Side-chain changes in a minibinder against a DUF2004 protein

The target was a bacterial DUF2004 domain-containing protein.

Target sequence: MDIEDFDFYEDDEGISVNIVFDIFNENKIKVIYLESDSSDEKMVSDINFILKNQNEFLKLSEERIASYVYSVYKNKDVSFKLMKVYISPDIENEFGFLFRWSGDTEHGIGIKFSGLSVKKIGSSEIAFL

Starting binder sequence: MSATEKARALIREYEGKPVSSDSQFDAAYLRVLRAQPDESEEVRAAFVAELQAAFDEQARRRGEPPKRFSLLRD

In silico complex, binder last:
């Protein structure tokens, strides 16, 4: 994937860029380099890794969100939408995915990935802690 | 300085300054939580409550409805 044309911009949460992750969403998703004031080669490499592995990230997200929502809310009919992706500047291959889901208008679900492994799932803050 | 002291210092900075946009509110929320490395859910909940109370007081002083964490709004 060629991401050389993406326009990084400053945001209060960190340097950001809007990326289309076709497998997840037709709309652009904000990708935030947590609490950073500049982009670098790591940010670009991490975005490419996520783009390359979208199908696996989606599969893992679907499985873990379904399990989490059932265990917490006993709800079997779950739809979700990827809202933001957080990238850790200081931690190798650590990504946070922030989701909105069908049964909660005020809370989200956060998944912390280490590479292609789910490190933690919980409420929205998991995505950026 | 401890993580607790860092979080409280951040909260105090926001108590004196209006938070006018959803992005500023979300960033403040994120920064306060990230200043707390402790995994204790009780401690984290206390910091979230303190931050929310500070922003509710700002809104109250301006005659505005309270803001809620809005990372999911778009």
């Amino acid at each position: 994937m060629d991401i050389e044309d993406f326009d990084f911009y400053e945001d209060d949460e960190g340097i950001s860029v809007n990326i289309v992750f076709d497998i997840f969403n037709e709309n652009k998703i904000k990708v935030i380099y947590l609490e950073s004031d500049s982009s670098d080669e790591k940010m670009v490499s991490d975005i490419n890794f996520i783009l390359k592995n979208q199908n696996e990230f989606l599969k893992l997200s679907e499985e873990r969100i379904a399990s989490y929502v059932y265990s917490v809310y006993k709800n079997k009919d779950v739809s979700f939408k990827l809202m933001k992706v957080y990238i850790s500047p200081d931690i190798e291959n650590e990504f946070g995915f922030l989701f909105r889901w069908s049964g909660d208008t005020e809370h989200g679900i956060g998944i912390k990935f280490s590479g292609l492994s789910v490190k933690k799932i919980g409420s929205s803050e998991i995505a950026f802690l | 300085m401890s993580a607790t002291e860092k979080a409280r210092a951040l909260i105090r900075e926001y108590e004196g300054k209006p938070v006018s946009s959803d992005s500023q509110f979300d960033a403040a929320y994120l920064r306060v939580l990230r200043a707390q490395p402790d995994e204790s859910e009780e401690v984290r909940a206390a910091f979230v409550a303190e931050l929310q109370a500070a922003f509710d007081e700002q809104a109250r002083r301006r005659g505005e409805p309270p803001k809620r964490f809005s990372l999911l709004r778009d």

All structures and effects described here were predicted by computation and judged at the binding interface, not measured.

The first variant was A27→N/L71→T. Binder A27, in helix 2, touched target D12, and loop residue L71 lay against target L98 and F128. Computed binding was essentially unchanged, so the starting design remained the current lead. N27 hydrogen-bonded to the D12 backbone, while T71 traded F128 for target G108 and a backbone hydrogen bond to target R100. Polar gains may have offset lost hydrophobic contact.

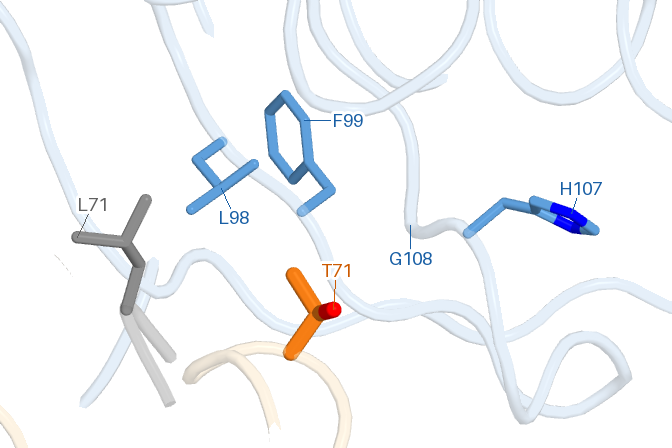
L71→T near target L98 and G108, overlaid in the new pose, with the old side chain gray, the new orange and target residues blue. Here and below, any dashes link polar atoms that lie close in one sampled model; a bond that most other predictions lack is treated as absent in the text.

S23→K/R34→K altered two helix 2 residues. S23 hydrogen-bonded to target D12, while R34 touched target L34, formed a salt bridge with E35 and hydrogen-bonded to the F128 backbone. Computed binding went down. No reliable pose emerged, leaving the cause uncertain, although lysine keeps arginine's charge without its branched array of hydrogen-bond donors.

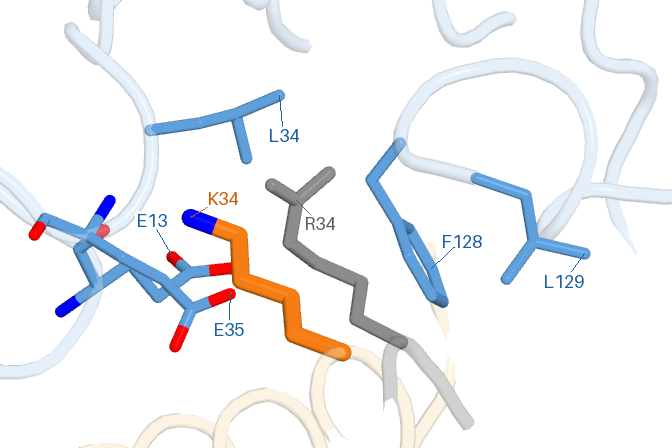
R34→K, overlaid on the earlier pose, beside target E35 and F128.

L71→P replaced the loop leucine that touched target L98 and F128. It was predicted to improve binding and became the current lead. P71 made a backbone hydrogen bond to target K84, and binder helix 2 gained contacts with target E13, E35 and L129 while losing some others. Proline restricts the backbone and may have held the loop in a favorable shape.

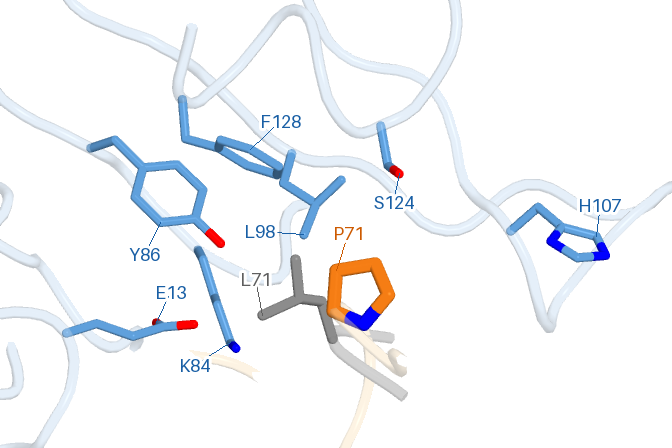
L71→P among target K84, L98 and F128.

E15→R/L30→F paired a helix 1 position lacking steady target contact with a helix 2 leucine nestled against target E13, L34, E35 and F128. Computed binding fell sharply. F30 lost E35, and binder S23 lost its hydrogen bond to target D12. The bulky ring may have displaced the helix, though the charge reversal could also have contributed.

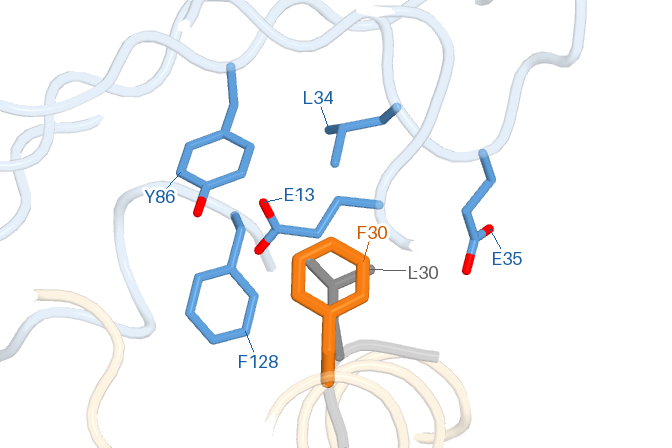
L30→F beside target E13, L34, E35 and F128.

L30→Y/L72→A changed the same leucine along with loop residue L72, which touched target M83, L98, R100, E106 and H107. The pair was predicted to be very harmful. The binder could not be placed confidently, so crowding at position 30 and a cavity at 72 are only possible explanations.

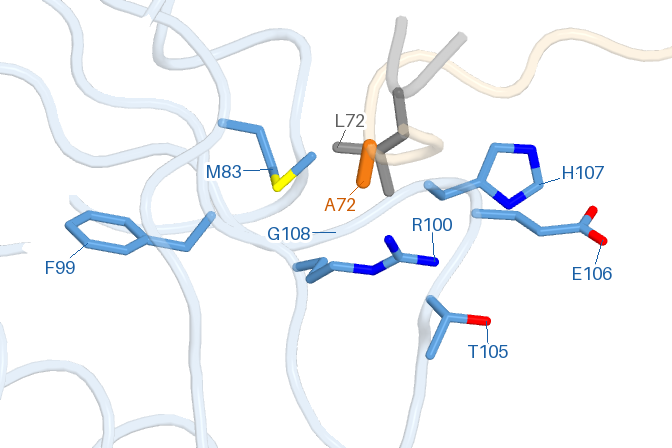
L72→A near target M83, R100 and H107.

L30→V alone shortened the side chain lying against target E13, L34, E35 and F128. It was predicted to impair binding. Valine kept only F128, and binder A27 and R31 lost contact with E13 and E35, respectively. Hydrophobicity was apparently insufficient without the length to reach the target's loops.

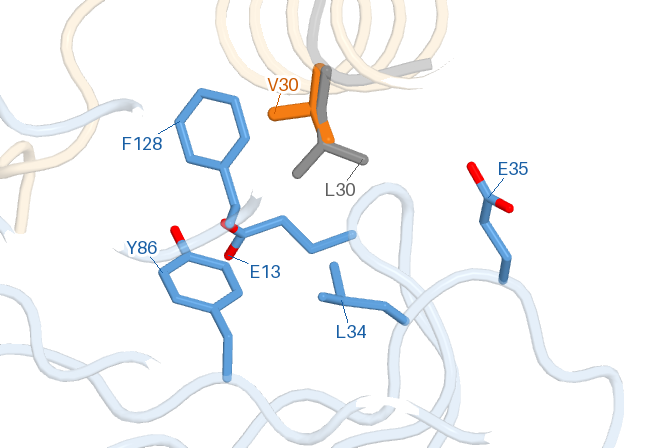
L30→V facing target E13, L34, E35 and F128.

R34→G removed the binder side chain that engaged target L34, E35, F128 and L129. Computed binding dropped steeply, and no dependable pose was found. This single change suggests that the arginine was an anchor, although glycine may also have destabilized helix 2.

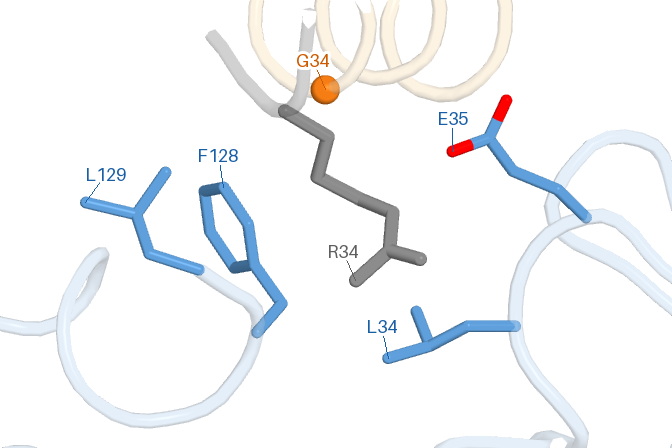
R34→G, overlaid on the earlier pose, near target E35, F128 and L129.

R34→A/R44→Q replaced that arginine and another in helix 3, which touched target L129. The combination was expected to hurt greatly, and its pose was uncertain. Alanine suits helices, so loss of the arginine contacts seems a likelier cause than a weakened helix.

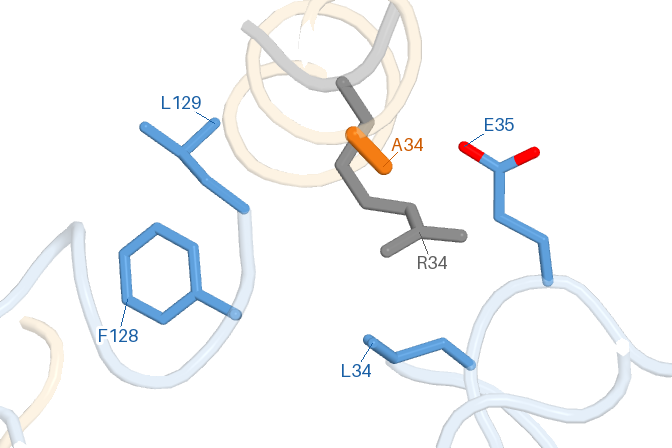
R34→A beside target L34, E35, F128 and L129.

In L33→F/R34→A, the same arginine changed together with its helix neighbor L33, which rested on target F128. Predicted binding was severely impaired, again without a trustworthy pose. A larger hydrophobic neighbor apparently could not replace the salt bridge and hydrogen bond, though phenylalanine's own effect was not isolated.

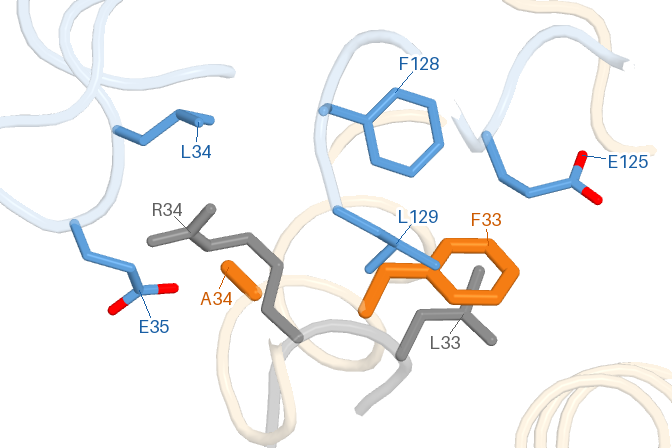
L33→F/R34→A near target E35, E125 and F128.

L33→V/L72→Y changed the helix leucine on target F128 and the loop leucine on the patch around target M83 and R100. Computed binding went up, and both changes joined P71 in the current lead. V33 touched target E125, F128 and L129, while Y72 reached target T105 and hydrogen-bonded to the G108 backbone. E125 also gained a salt bridge from binder R44 and a hydrogen bond from binder Y29. The smaller valine may have let the helices settle closer, while tyrosine offered both a broad ring and a polar tip.

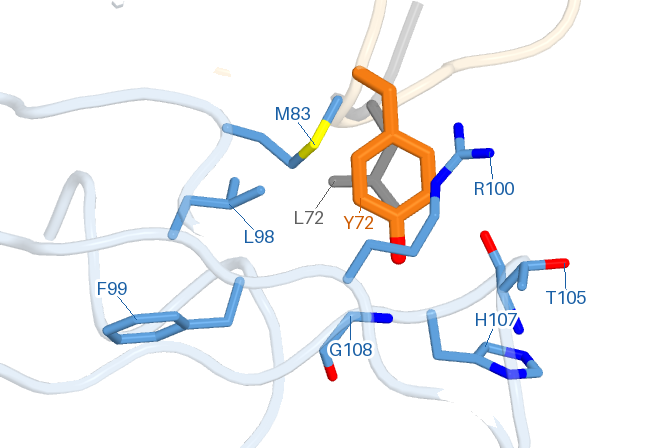
L72→Y among target M83, R100, T105 and G108.

Y29→K/P71→E introduced two charges. Y29, in helix 2, contacted target E125 and F128, while P71 bonded to target K84 and touched L98 and S124. The variant was predicted to be strongly harmful. With no reliable pose, lost ring packing and a looser loop remain conjectures.

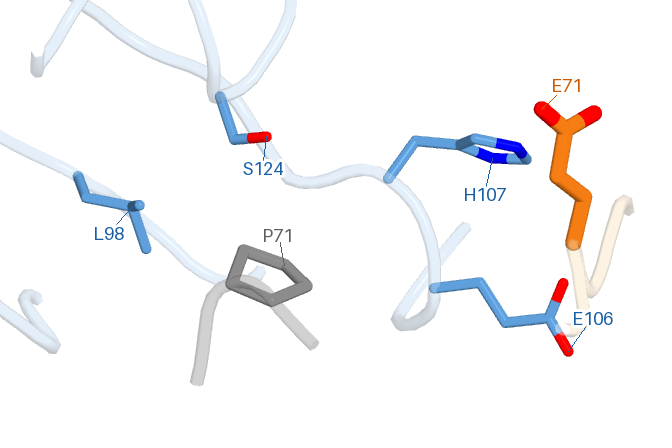
P71→E, overlaid on the earlier pose, near target L98 and S124.

S23→D/L30→V changed the serine bonded to target D12 and the leucine spanning target E13, L34, E35 and F128. Computed binding went far down. D23 made no steady contact, V30 missed L34 and E35, and binder P71 lost its bond to target K84. Repulsion from D12 probably compounded valine's short reach.

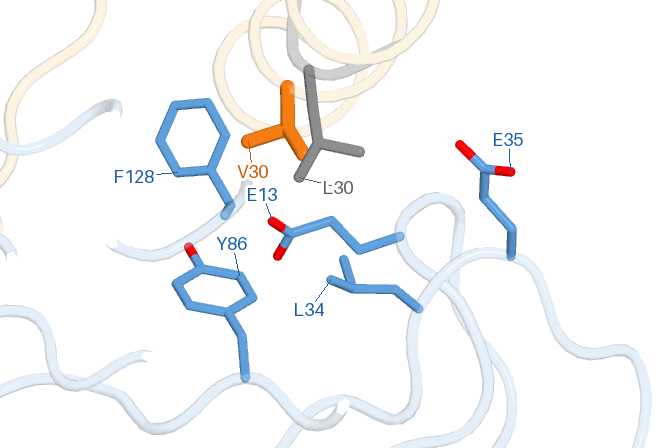
L30→V near target E13, L34, E35 and F128.

F25→L/D74→N involved a helix 2 residue without steady target contact and the binder's terminal residue, which grazed target K30. The pair was predicted to be helpful and entered the current lead. L25 still made no steady contact, and N74 only brushed target K30, M83 and K84. Binder A27 regained target E13, but Y29 lost its bond to target E125. These contacts do not explain the gain.

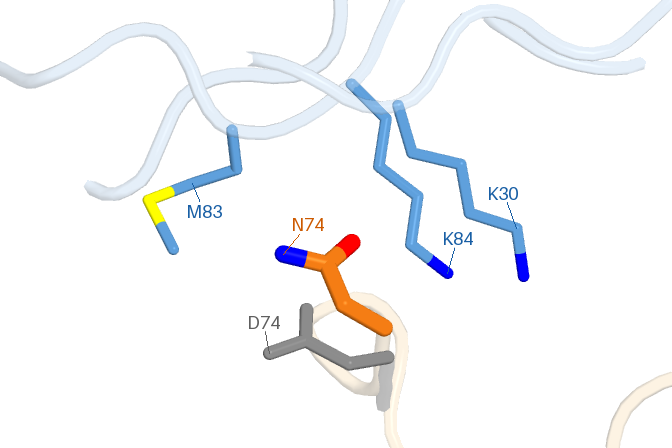
D74→N beside target K30, M83 and K84.

L30→Q/Y72→L replaced the leucine between target E13 and F128 and the tyrosine bonded to target G108. Together they were predicted to be harmless but no better, and were not kept. Q30 touched F128 and hydrogen-bonded to E13, while L72 retained much of the packing without the G108 bond. Glutamine's length and amide may suit this partly acidic site, with one hydrogen bond offsetting another.

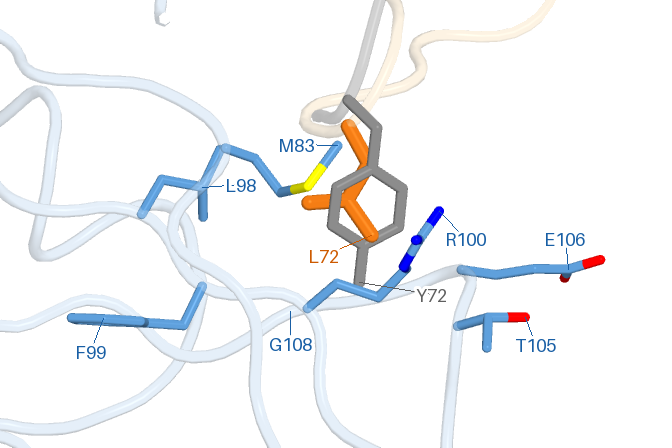
Y72→L among target M83, L98, R100 and G108.

A27→N/P71→Q changed the alanine against target D12 and E13 and the proline bonded to target K84. Computed binding decreased greatly. N27 bonded to the D12 backbone, but Q71 touched only target L98, and binder L30 lost target E13, L34 and E35. Since N27 had been tolerated in another pairing, losing proline is the likelier cause.

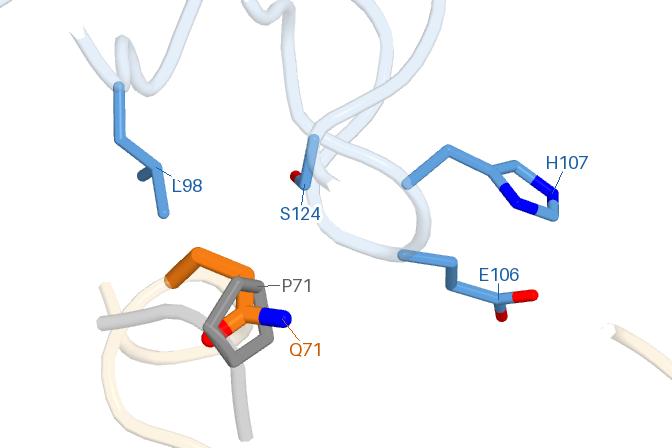
P71→Q near target L98, H107 and S124.

D26→L replaced a helix 2 aspartate that scarcely reached target E13. It was expected to hurt badly. Leucine settled against E13, while binder A27 lost that contact, which hardly explains so large an effect. D26 had formed a salt bridge with target K84 in both N27 variants, so its charge may have suited this neighborhood.

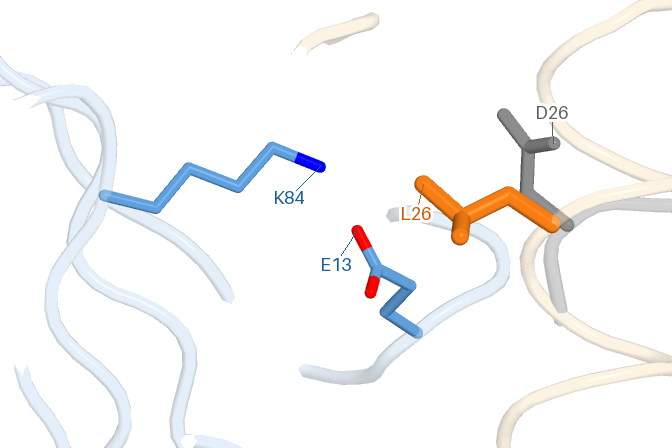
D26→L beside target E13 and K84.

L30→T/E41→N changed the leucine spanning the target's loops and F128, plus a helix 3 glutamate close to the like-charged target E125. Computed binding went down substantially. N41 only skimmed E125, and T30 retained just F128. Any relief of repulsion was probably outweighed by threonine's short, valine-like shape.

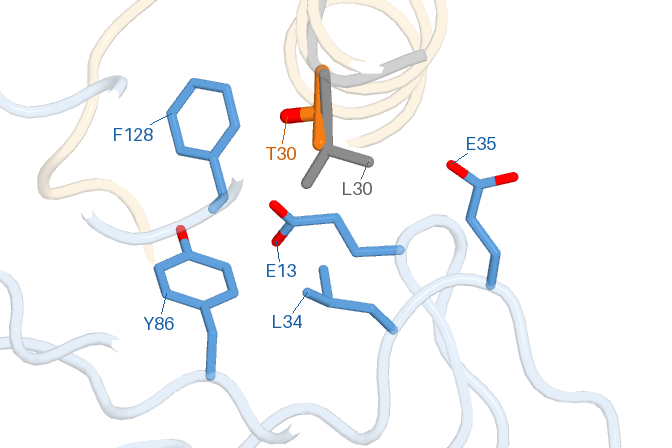
L30→T facing target E13, L34, E35 and F128.

V33→L/Y72→L restored two starting leucines, where V33 touched target E125, F128 and L129 and Y72 bonded to target G108. The reversal was predicted to impair binding and was not kept. L33 touched only F128, L72 lacked the G108 bond, and binder R44 lost its salt bridge to E125. This supported the valine and tyrosine as a pair without separating their contributions.

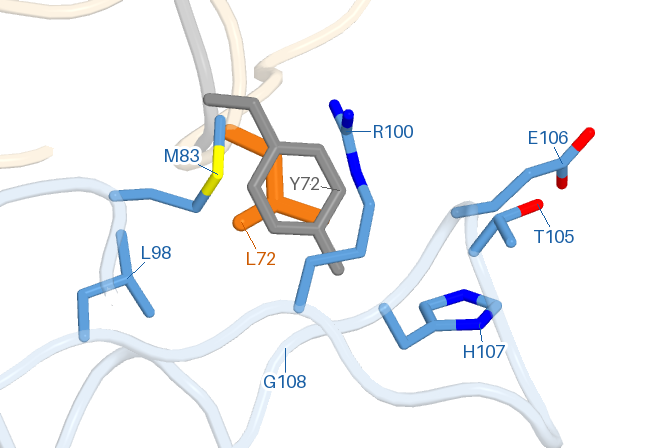
Y72→L near target M83, R100, T105 and G108.

The best design overall carried F25→L/L33→V/L71→P/L72→Y/D74→N, and its predicted binding was far better than the starting design's.

Final binder sequence: MSATEKARALIREYEGKPVSSDSQLDAAYLRVVRAQPDESEEVRAAFVAELQAAFDEQARRRGEPPKRFSPYRN

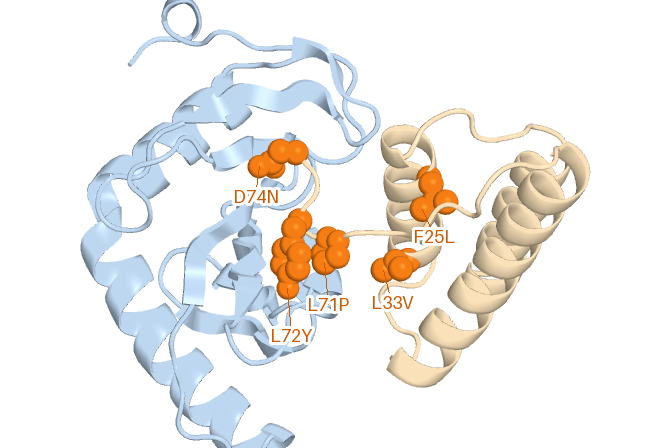
The final complex, with the target pale blue, the binder pale orange and changed side chains as orange spheres.

The predictions favor a binder whose helix 2 runs from the target's acidic loops to F128. Position 34 calls for arginine, pairing with target E35 and the F128 backbone. Position 30 calls for leucine's reach, with glutamine a possible substitute. Serine at 23 supplies a hydrogen bond to target D12, and aspartate is preferred to leucine at 26. Valine at 33 and tyrosine at 72 are favored together, alongside a salt bridge from binder R44 to target E125, while proline at 71 suits the loop beside target K84.

The predictions argue against replacing binder R34 or putting short, beta-branched residues at 30. On the less direct evidence of paired changes, they also disfavor aromatic rings at 30, a charge at 23, and glutamate or glutamine in place of the proline at 71.